# Tuning an antibody Fv against inactive glutathione S-transferase D3

Target, the GST C-terminal domain of Drosophila melanogaster inactive glutathione S-transferase D3: DIQKQAVINQRLYFDMALMYPTLANYYYKAFTTGQFGSEEDYKKVQETFDFLNTFLEGQDYVAGDQYTVADIAILANVSNFDVVGFDISKYPNVARWYDHVKKITPGWEENWAGALDVKKRIEEKQNAAK

Starting Fv: VH: QVQLKQSDAELVKPGASVKISCKASGYTFTYLIIHWVKQKPEQGLDWIGYIDVNSGSSKYNEKFKDKVTLTADKSSSTASMHLNSLTSEDSAVYFCKRDEGVEEYWGQGTTLTVSS VL: DILMTQSHKFMSTSVGDRVSITCKASQDIDSFVAWYQQKPGRSPKVLIYSASKRLTGVPDRFTGSGSGTDFTLTISNVQSEDLTDYFCQQYYRVRTTFGVGTKLELK

This is the structural model for those sequences.
Amino acid sequence: DIQKQAVINQRLYFDMALMYPTLANYYYKAFTTGQFGSEEDYKKVQETFDFLNTFLEGQDYVAGDQYTVADIAILANVSNFDVVGFDISKYPNVARWYDHVKKITPGWEENWAGALDVKKRIEEKQNAAK
Amino acid sequence: QVQLKQSDAELVKPGASVKISCKASGYTFTYLIIHWVKQKPEQGLDWIGYIDVNSGSSKYNEKFKDKVTLTADKSSSTASMHLNSLTSEDSAVYFCKRDEGVEEYWGQGTTLTVSS
Amino acid sequence: DILMTQSHKFMSTSVGDRVSITCKASQDIDSFVAWYQQKPGRSPKVLIYSASKRLTGVPDRFTGSGSGTDFTLTISNVQSEDLTDYFCQQYYRVRTTFGVGTKLELK
Repeated sequence: DIQKQAVINQRLYFDMALMYPTLANYYYKAFTTGQFGSEEDYKKVQETFDFLNTFLEGQDYVAGDQYTVADIAILANVSNFDVVGFDISKYPNVARWYDHVKKITPGWEENWAGALDVKKRIEEKQNAAK
Repeated sequence: QVQLKQSDAELVKPGASVKISCKASGYTFTYLIIHWVKQKPEQGLDWIGYIDVNSGSSKYNEKFKDKVTLTADKSSSTASMHLNSLTSEDSAVYFCKRDEGVEEYWGQGTTLTVSS
Repeated sequence: DILMTQSHKFMSTSVGDRVSITCKASQDIDSFVAWYQQKPGRSPKVLIYSASKRLTGVPDRFTGSGSGTDFTLTISNVQSEDLTDYFCQQYYRVRTTFGVGTKLELK
């Protein structure tokens, strides 16, 4: 279905163009400076989660009523926000989706272990900068 | 500050149709999704459905699919709920609401009384 | 649909007391519960989300607890303005459902 595939592609673009860059600009700045990004960078994280919450309004998955590769890709980035302390619970549709898809996505435990390693490395950089 | 203003209370006869409107003002961003909720005394709240005012896309609770039609006017930021073939079971207070994450903004409610 | 049951339609209390309002889900819904307050003639107002997290501006005397199927809204040091209706809501599924409510009254 061309229309369904177009939505999936848009969600993958959203993941690449907004999810990852906002994660990098705010949280991953600590890899180079020892500190998270600016308040303006944080507002872009919030706006990105507002978009994601809106995409999930009235549907179980990011691109519709079926689990797709877009859910897998976005789940990975959401977990990277979660592990560094971003409060997912403030976005009810994202929170519901996140709880559900991590339970059904193969390899979740390995993904979470990798996310925890990233968190550890960020904390090391923050401590070294003190 | 987001505000939702609903149309005035309605007194209508069985078999008629009615339109209840919800106008949004003060919102600060791109997406305007309006949910509708029915409240009868002692029966609590029933979620009816939502409409994305900007796209016109909507979704219905199956319970209300044959009773309710949701429409939107993007230029006035107004969502409307049309109820058809009214019976006494449709007498209720109807609310529109918008969510911004966990923050909720509710209209003041529109009381519909269906009486012969 | 997931049924949210509030077993007490009415509860009597006094100003200054501690009261607990309960809500039971028909299946495990993790912590995807919100609690609402509704005063007569007014629209519902969300107090608690994620079972236990207060919205900004909600007084400390309101606390939520529970997970799975059993949830509680506790009001400590009840004030006269608290004597009104309270609803639970599950948002574990897209098709959200509400409890029928509990009316808190003066004893």

Binder residues carry the prefix H: (heavy) or L: (light), while target residues have none. Numbering is sequential along each chain.

The site includes a helical stretch from D50 to T54, the loop from E57 to D60, and a largely helical surface from D87 to K103. The heavy chain starts out mainly on the first two, and the light chain mainly on the third. All structures and binding effects here are computed, not measured.

## 1. Position L:53

The substitution is K to H at position L:53 in CDR-L2. The lysine forms a salt bridge with D87 and a hydrogen bond with S89.

For this variant, the predicted strength of binding shrinks. No reliable pose emerges, but histidine, shorter and mostly uncharged, probably cannot maintain the salt bridge. The lysine stays.

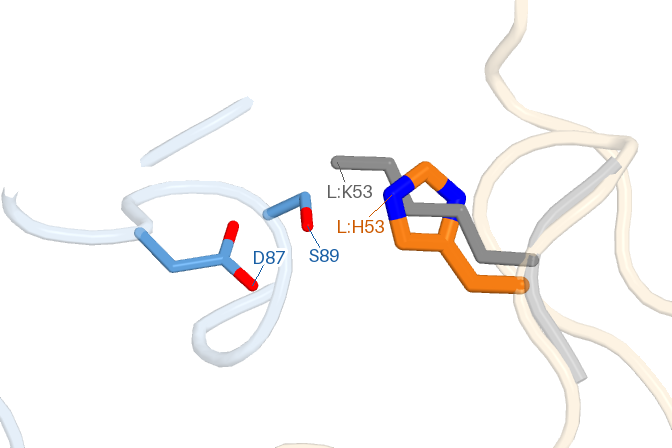
K to H at position L:53 near D87 and S89, with the old side chain gray, the new one orange and target residues blue. Each close-up shows one of several predicted models, with close polar atoms joined by dashes; the text counts only contacts that most of the models share.

## 2. Positions L:92 and L:94

This variant combines Y to G at position L:92 with V to P at position L:94. The tyrosine grazes R96 and D99, and the valine rests on G58 and Q59.

Binding after these substitutions is predicted to be far weaker, and the pose is uncertain. Glycine adds backbone freedom while proline restricts it, so either could distort CDR-L3. Both are dropped.

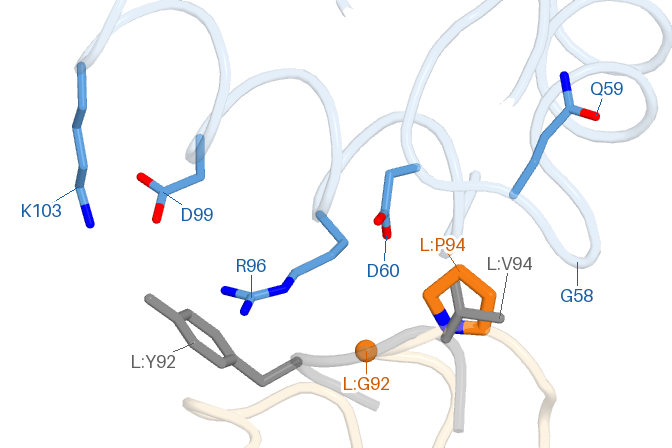
Y to G at position L:92 and V to P at position L:94, with G58, Q59, R96 and D99.

## 3. Positions L:32 and L:49

Next come F to Y at position L:32 and Y to K at position L:49. The phenylalanine lies against A95, R96 and D99, and the framework tyrosine against S89 and K90.

Together they greatly weaken predicted binding, leaving no trustworthy pose. The added hydroxyl may fit poorly, or the new lysine may repel K90. Neither is kept.

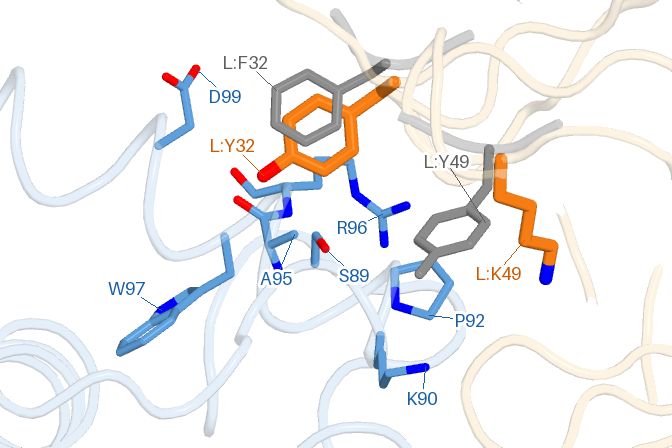
F to Y at position L:32 and Y to K at position L:49, overlaid on the earlier pose beside S89, K90, A95, R96 and D99.

## 4. Position H:31

In CDR-H1, Y to I at position H:31 replaces a ring that sits against F51 and T54.

According to the structural model, this increases binding. Isoleucine touches the same residues, so the contacts alone do not explain the gain; a compact nonpolar group may simply fit this helix better. The variant becomes the running best.

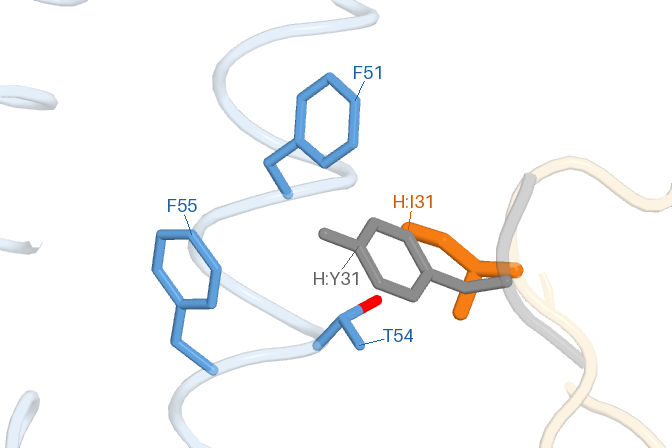
Y to I at position H:31, with F51, T54 and F55.

## 5. Positions H:30 and L:94

Here T to K at position H:30 accompanies V to A at position L:94. The threonine has no consistent target contact, while the valine touches G58 and Q59.

Against the running best, the advantage in predicted binding goes to the variant. H:K30 only brushes F51. L:A94 keeps the valine's contacts and adds a backbone hydrogen bond to D60, perhaps because a smaller side chain allows a closer approach.

Elsewhere, H:F29 settles against D50 and F51, and L:D30 forms a salt bridge with K103, though L:Y91 loses a backbone hydrogen bond to R96. Both substitutions carry forward, with their separate effects unknown.

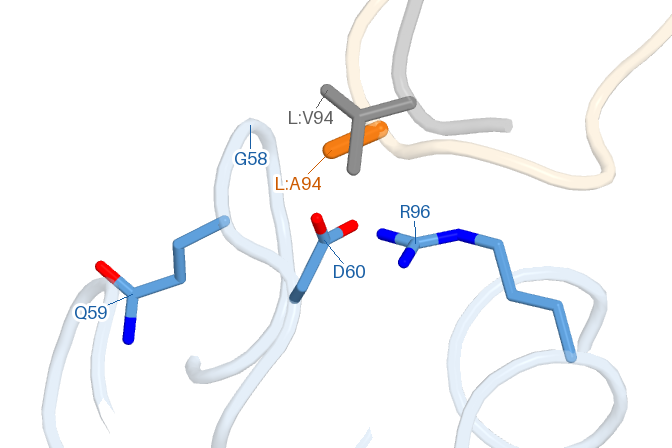
V to A at position L:94, with G58, Q59 and D60.

## 6. Positions H:31 and H:99

The substitutions are I to M at position H:31 and D to E at position H:99. The isoleucine contacts F51 and T54, and the aspartate lies near the similarly charged E57.

Modeling suggests that the binder retains about the same affinity. Methionine touches T54 and F55, and glutamate still puts negative charge beside E57. Each plausibly preserves the old chemistry, and the running best stands.

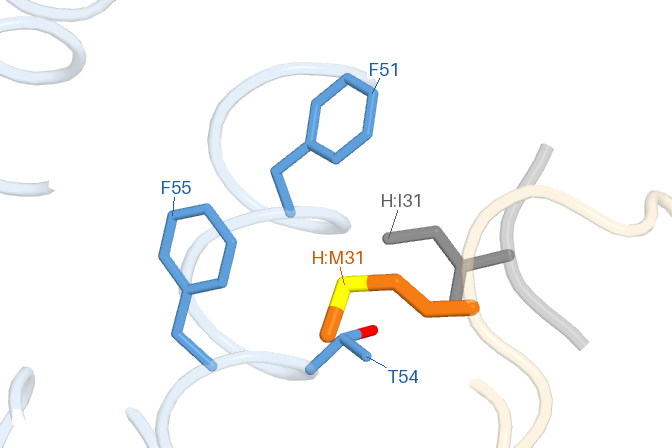
I to M at position H:31, with F51, T54 and F55.

## 7. Positions L:32 and L:53

This variant pairs F to M at position L:32 with K to S at position L:53. The ring covers A95, R96 and D99, and the lysine holds D87 and S89.

The predicted strength of binding falls sharply. Methionine misses D99, and serine makes no lasting contact. New contacts from L:D30 to D99 and L:R93 to H100 apparently cannot offset losing the ring and the salt bridge. The pair is discarded.

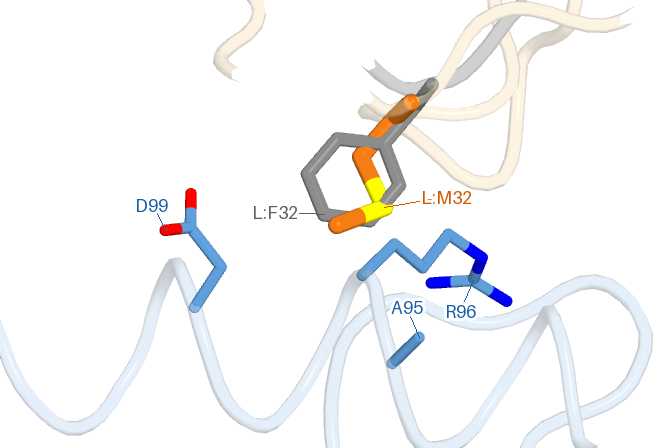
F to M at position L:32, with A95, R96 and D99.

## 8. Positions H:29 and L:93

Now F to I at position H:29 joins R to K at position L:93. In the running best, the phenylalanine leans on D50 and F51, and the arginine forms a salt bridge with D60.

Binding after these substitutions is computed to be weaker. Isoleucine loses hold of the target, and lysine merely skims R96. Neighboring CDR-H1 residues gain contacts, but a salt bridge from H:K59 to D65 disappears. Any of these losses could contribute, and neither substitution stays.

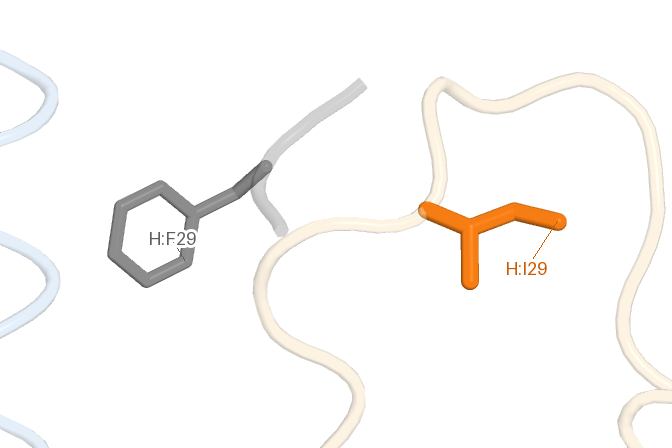
F to I at position H:29, with the old binder overlaid on the new pose and no target residue near enough to draw.

## 9. Positions H:99 and H:102

CDR-H3 receives D to V at position H:99 and V to W at position H:102. The aspartate sits near E57. The original valine touches K90 and P92, with a backbone-to-backbone hydrogen bond to K90.

This pair strengthens predicted binding. H:V99 only grazes E57 and removes the like-charge pairing. H:W102 lies against K90 and P92 and hydrogen bonds to the S89 backbone, while H:F29 loses its contacts. Relieved repulsion, a broader packing surface or both could explain the gain. The variant becomes the running best.

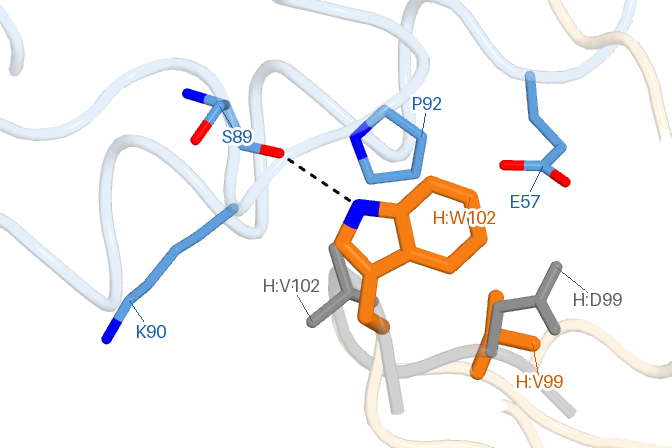
D to V at position H:99 and V to W at position H:102, with E57, S89, K90 and P92.

## 10. Position H:101

The substitution is G to P at position H:101, where glycine lightly contacts D50, N53, K90 and P92.

According to the structural model, binding decreases greatly. Proline presses against the target's Y91, and H:I33 loses contact with T54. This spot may need glycine's small size or backbone freedom, and glycine remains.

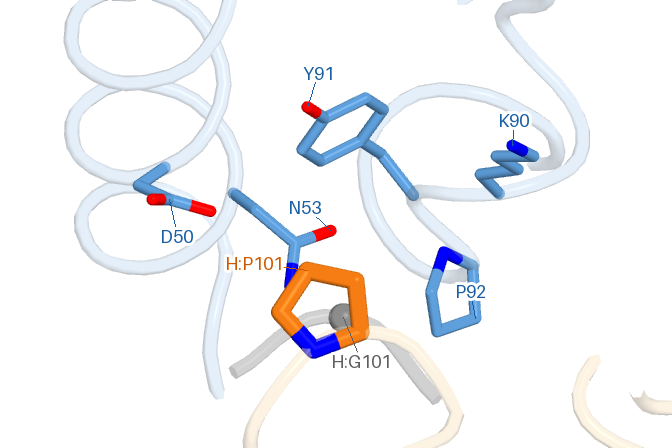
G to P at position H:101, with D50, N53, K90, Y91 and P92.

## 11. Positions L:92 and L:93

This variant makes Y to V at position L:92 and R to I at position L:93. In the running best, both residues only skim R96.

The comparison of predicted binding heavily favors the running best, which stays. The variant has no dependable pose, and such light contacts do not explain the loss. Adjacent beta-branched residues might reshape CDR-L3.

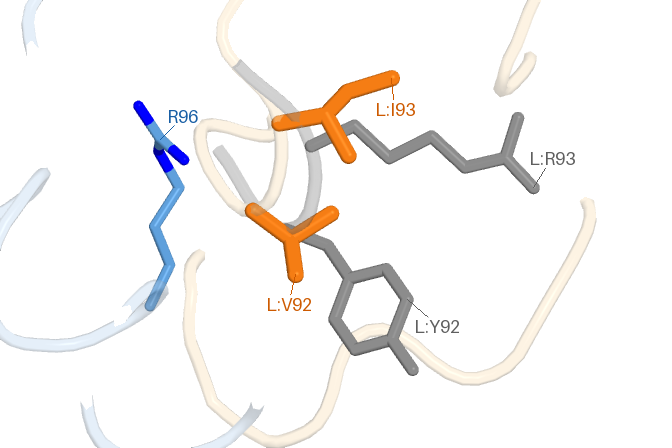
Y to V at position L:92 and R to I at position L:93, overlaid on the earlier pose beside R96.

## 12. Positions L:92 and L:93

The same residues at the edge of R96 now undergo Y to H at position L:92 and R to K at position L:93.

Modeling suggests that affinity is essentially retained. Both replacements still skim R96, and keeping a ring and a positive charge may preserve the loop. Unlike in variant 8, the arginine has no D60 salt bridge to lose. The running best is unchanged.

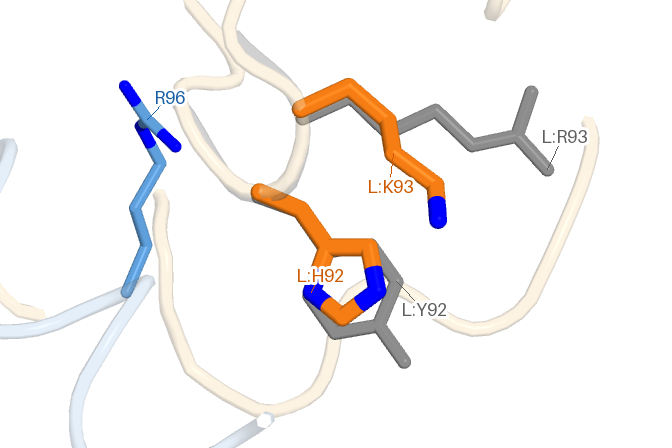
Y to H at position L:92 and R to K at position L:93, with R96.

## 13. Positions H:101 and L:94

Here G to N at position H:101 comes with A to E at position L:94. The glycine lies near D50, N53, K90 and P92, and the alanine against G58 and Q59.

For this variant, predicted binding strength drops steeply, and the pose is unresolved. Asparagine may crowd the glycine's spot, while glutamate may be repelled by D60. Both are set aside.

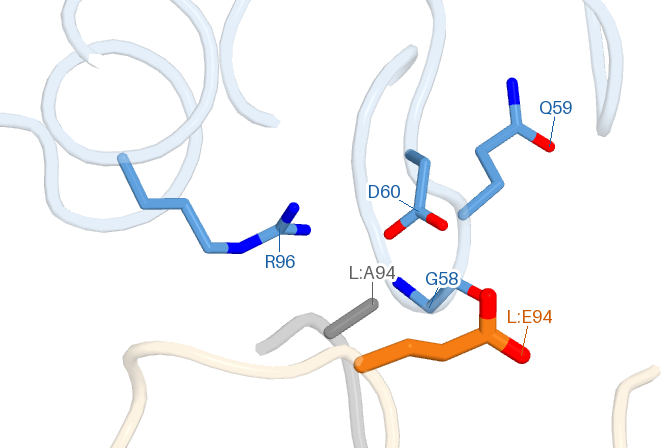
A to E at position L:94, overlaid on the earlier pose beside G58, Q59 and D60.

## 14. Positions H:101 and L:49

The substitutions are G to D at position H:101, which grazes D50 and its surroundings, and Y to F at position L:49, which rests on S89 and K90.

Binding afterward is predicted to be much weaker. Phenylalanine keeps the tyrosine's contacts, and H:E100 gains a backbone hydrogen bond to N53. Aspartate meets the target's Y91 and brings like charge near D50, making it the likelier cause, though it is not tested alone. Neither is adopted.

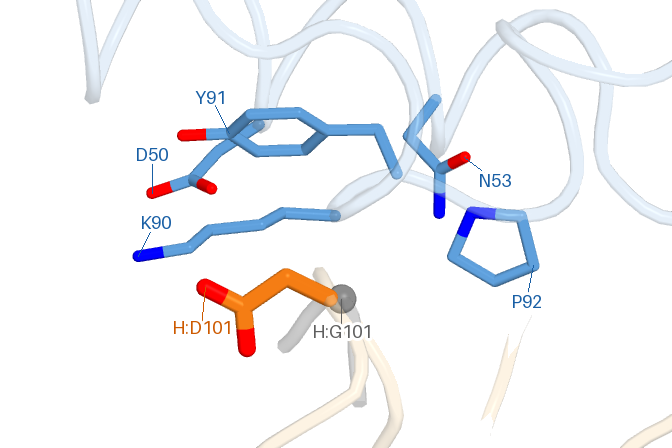
G to D at position H:101, with D50, N53, K90, Y91 and P92.

## 15. Positions H:33 and L:32

This variant joins I to L at position H:33 with F to W at position L:32. The isoleucine touches T54, and the phenylalanine covers A95, R96 and D99.

The pair severely weakens predicted binding. Both replacements keep their partners, yet L:K53 loses its salt bridge with D87. The bulkier ring may shift the light chain, although leucine could also contribute. The running best stays.

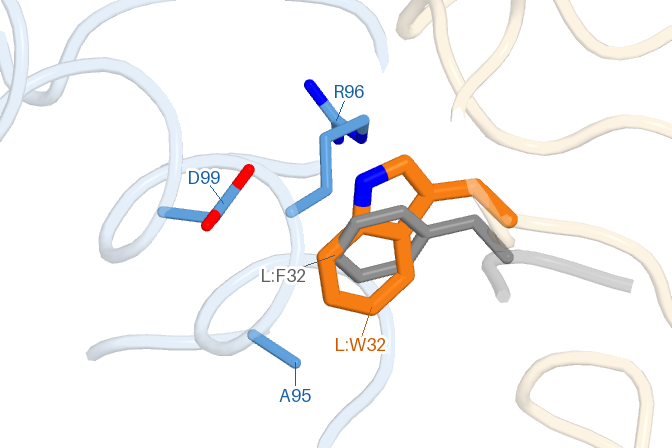
F to W at position L:32, with A95, R96 and D99.

## 16. Positions L:49 and L:50

The substitutions are Y to M at position L:49 and S to M at position L:50. The tyrosine lies on S89 and K90, and the serine brushes S89.

According to the structural model, binding decreases markedly. L:M49 touches P92 instead, L:M50 finds no stable partner, and L:K53 loses its D87 salt bridge and its packing against S89. Disruption of this patch probably outweighs new packing elsewhere. Neither substitution is kept.

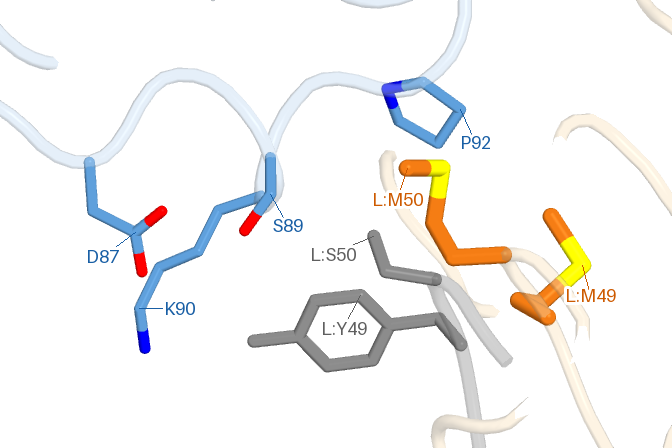
Y to M at position L:49 and S to M at position L:50, with D87, S89, K90 and P92.

## The resulting design

Variant 9 is the best overall, with a confidently modeled interface and far stronger predicted binding than the start. It carries H:K30, H:I31, H:V99, H:W102 and L:A94.

Final Fv: VH: QVQLKQSDAELVKPGASVKISCKASGYTFKILIIHWVKQKPEQGLDWIGYIDVNSGSSKYNEKFKDKVTLTADKSSSTASMHLNSLTSEDSAVYFCKRVEGWEEYWGQGTTLTVSS VL: DILMTQSHKFMSTSVGDRVSITCKASQDIDSFVAWYQQKPGRSPKVLIYSASKRLTGVPDRFTGSGSGTDFTLTISNVQSEDLTDYFCQQYYRARTTFGVGTKLELK

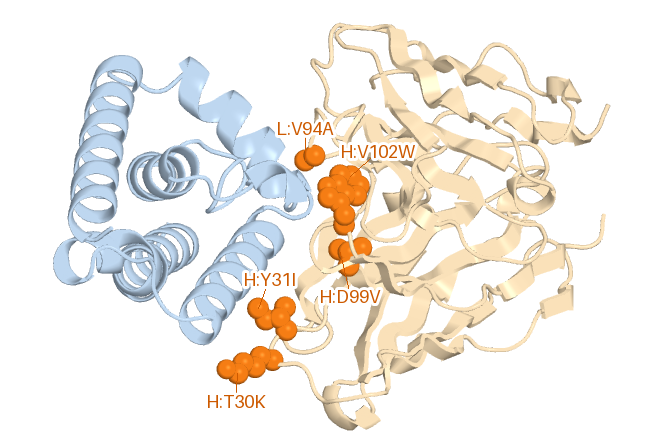
The whole final complex, with the target pale blue, the binder pale orange and side chains that differ from the start as orange spheres.

## What this target wants

Around D87 to P92, the predictions favor a long positive side chain at L:53, tyrosine at L:49 and tryptophan at H:102. Against A95, R96 and D99 they favor phenylalanine at L:32, and near F51 a medium-sized nonpolar residue at H:31.

The E57 to D60 loop is held by hydrogen bonds from H:H35, H:Y50 and H:K59, which no variant replaces. Beside it, the predictions favor an uncharged residue at H:99 and a small one at L:94.

They disfavor replacing H:G101, losing the D87 salt bridge, adding negative charge near D50 or D60, and drastically changing L:92 to L:94. Most of these preferences come from paired substitutions, so the evidence is most direct for isoleucine at H:31, glycine at H:101 and lysine at L:53.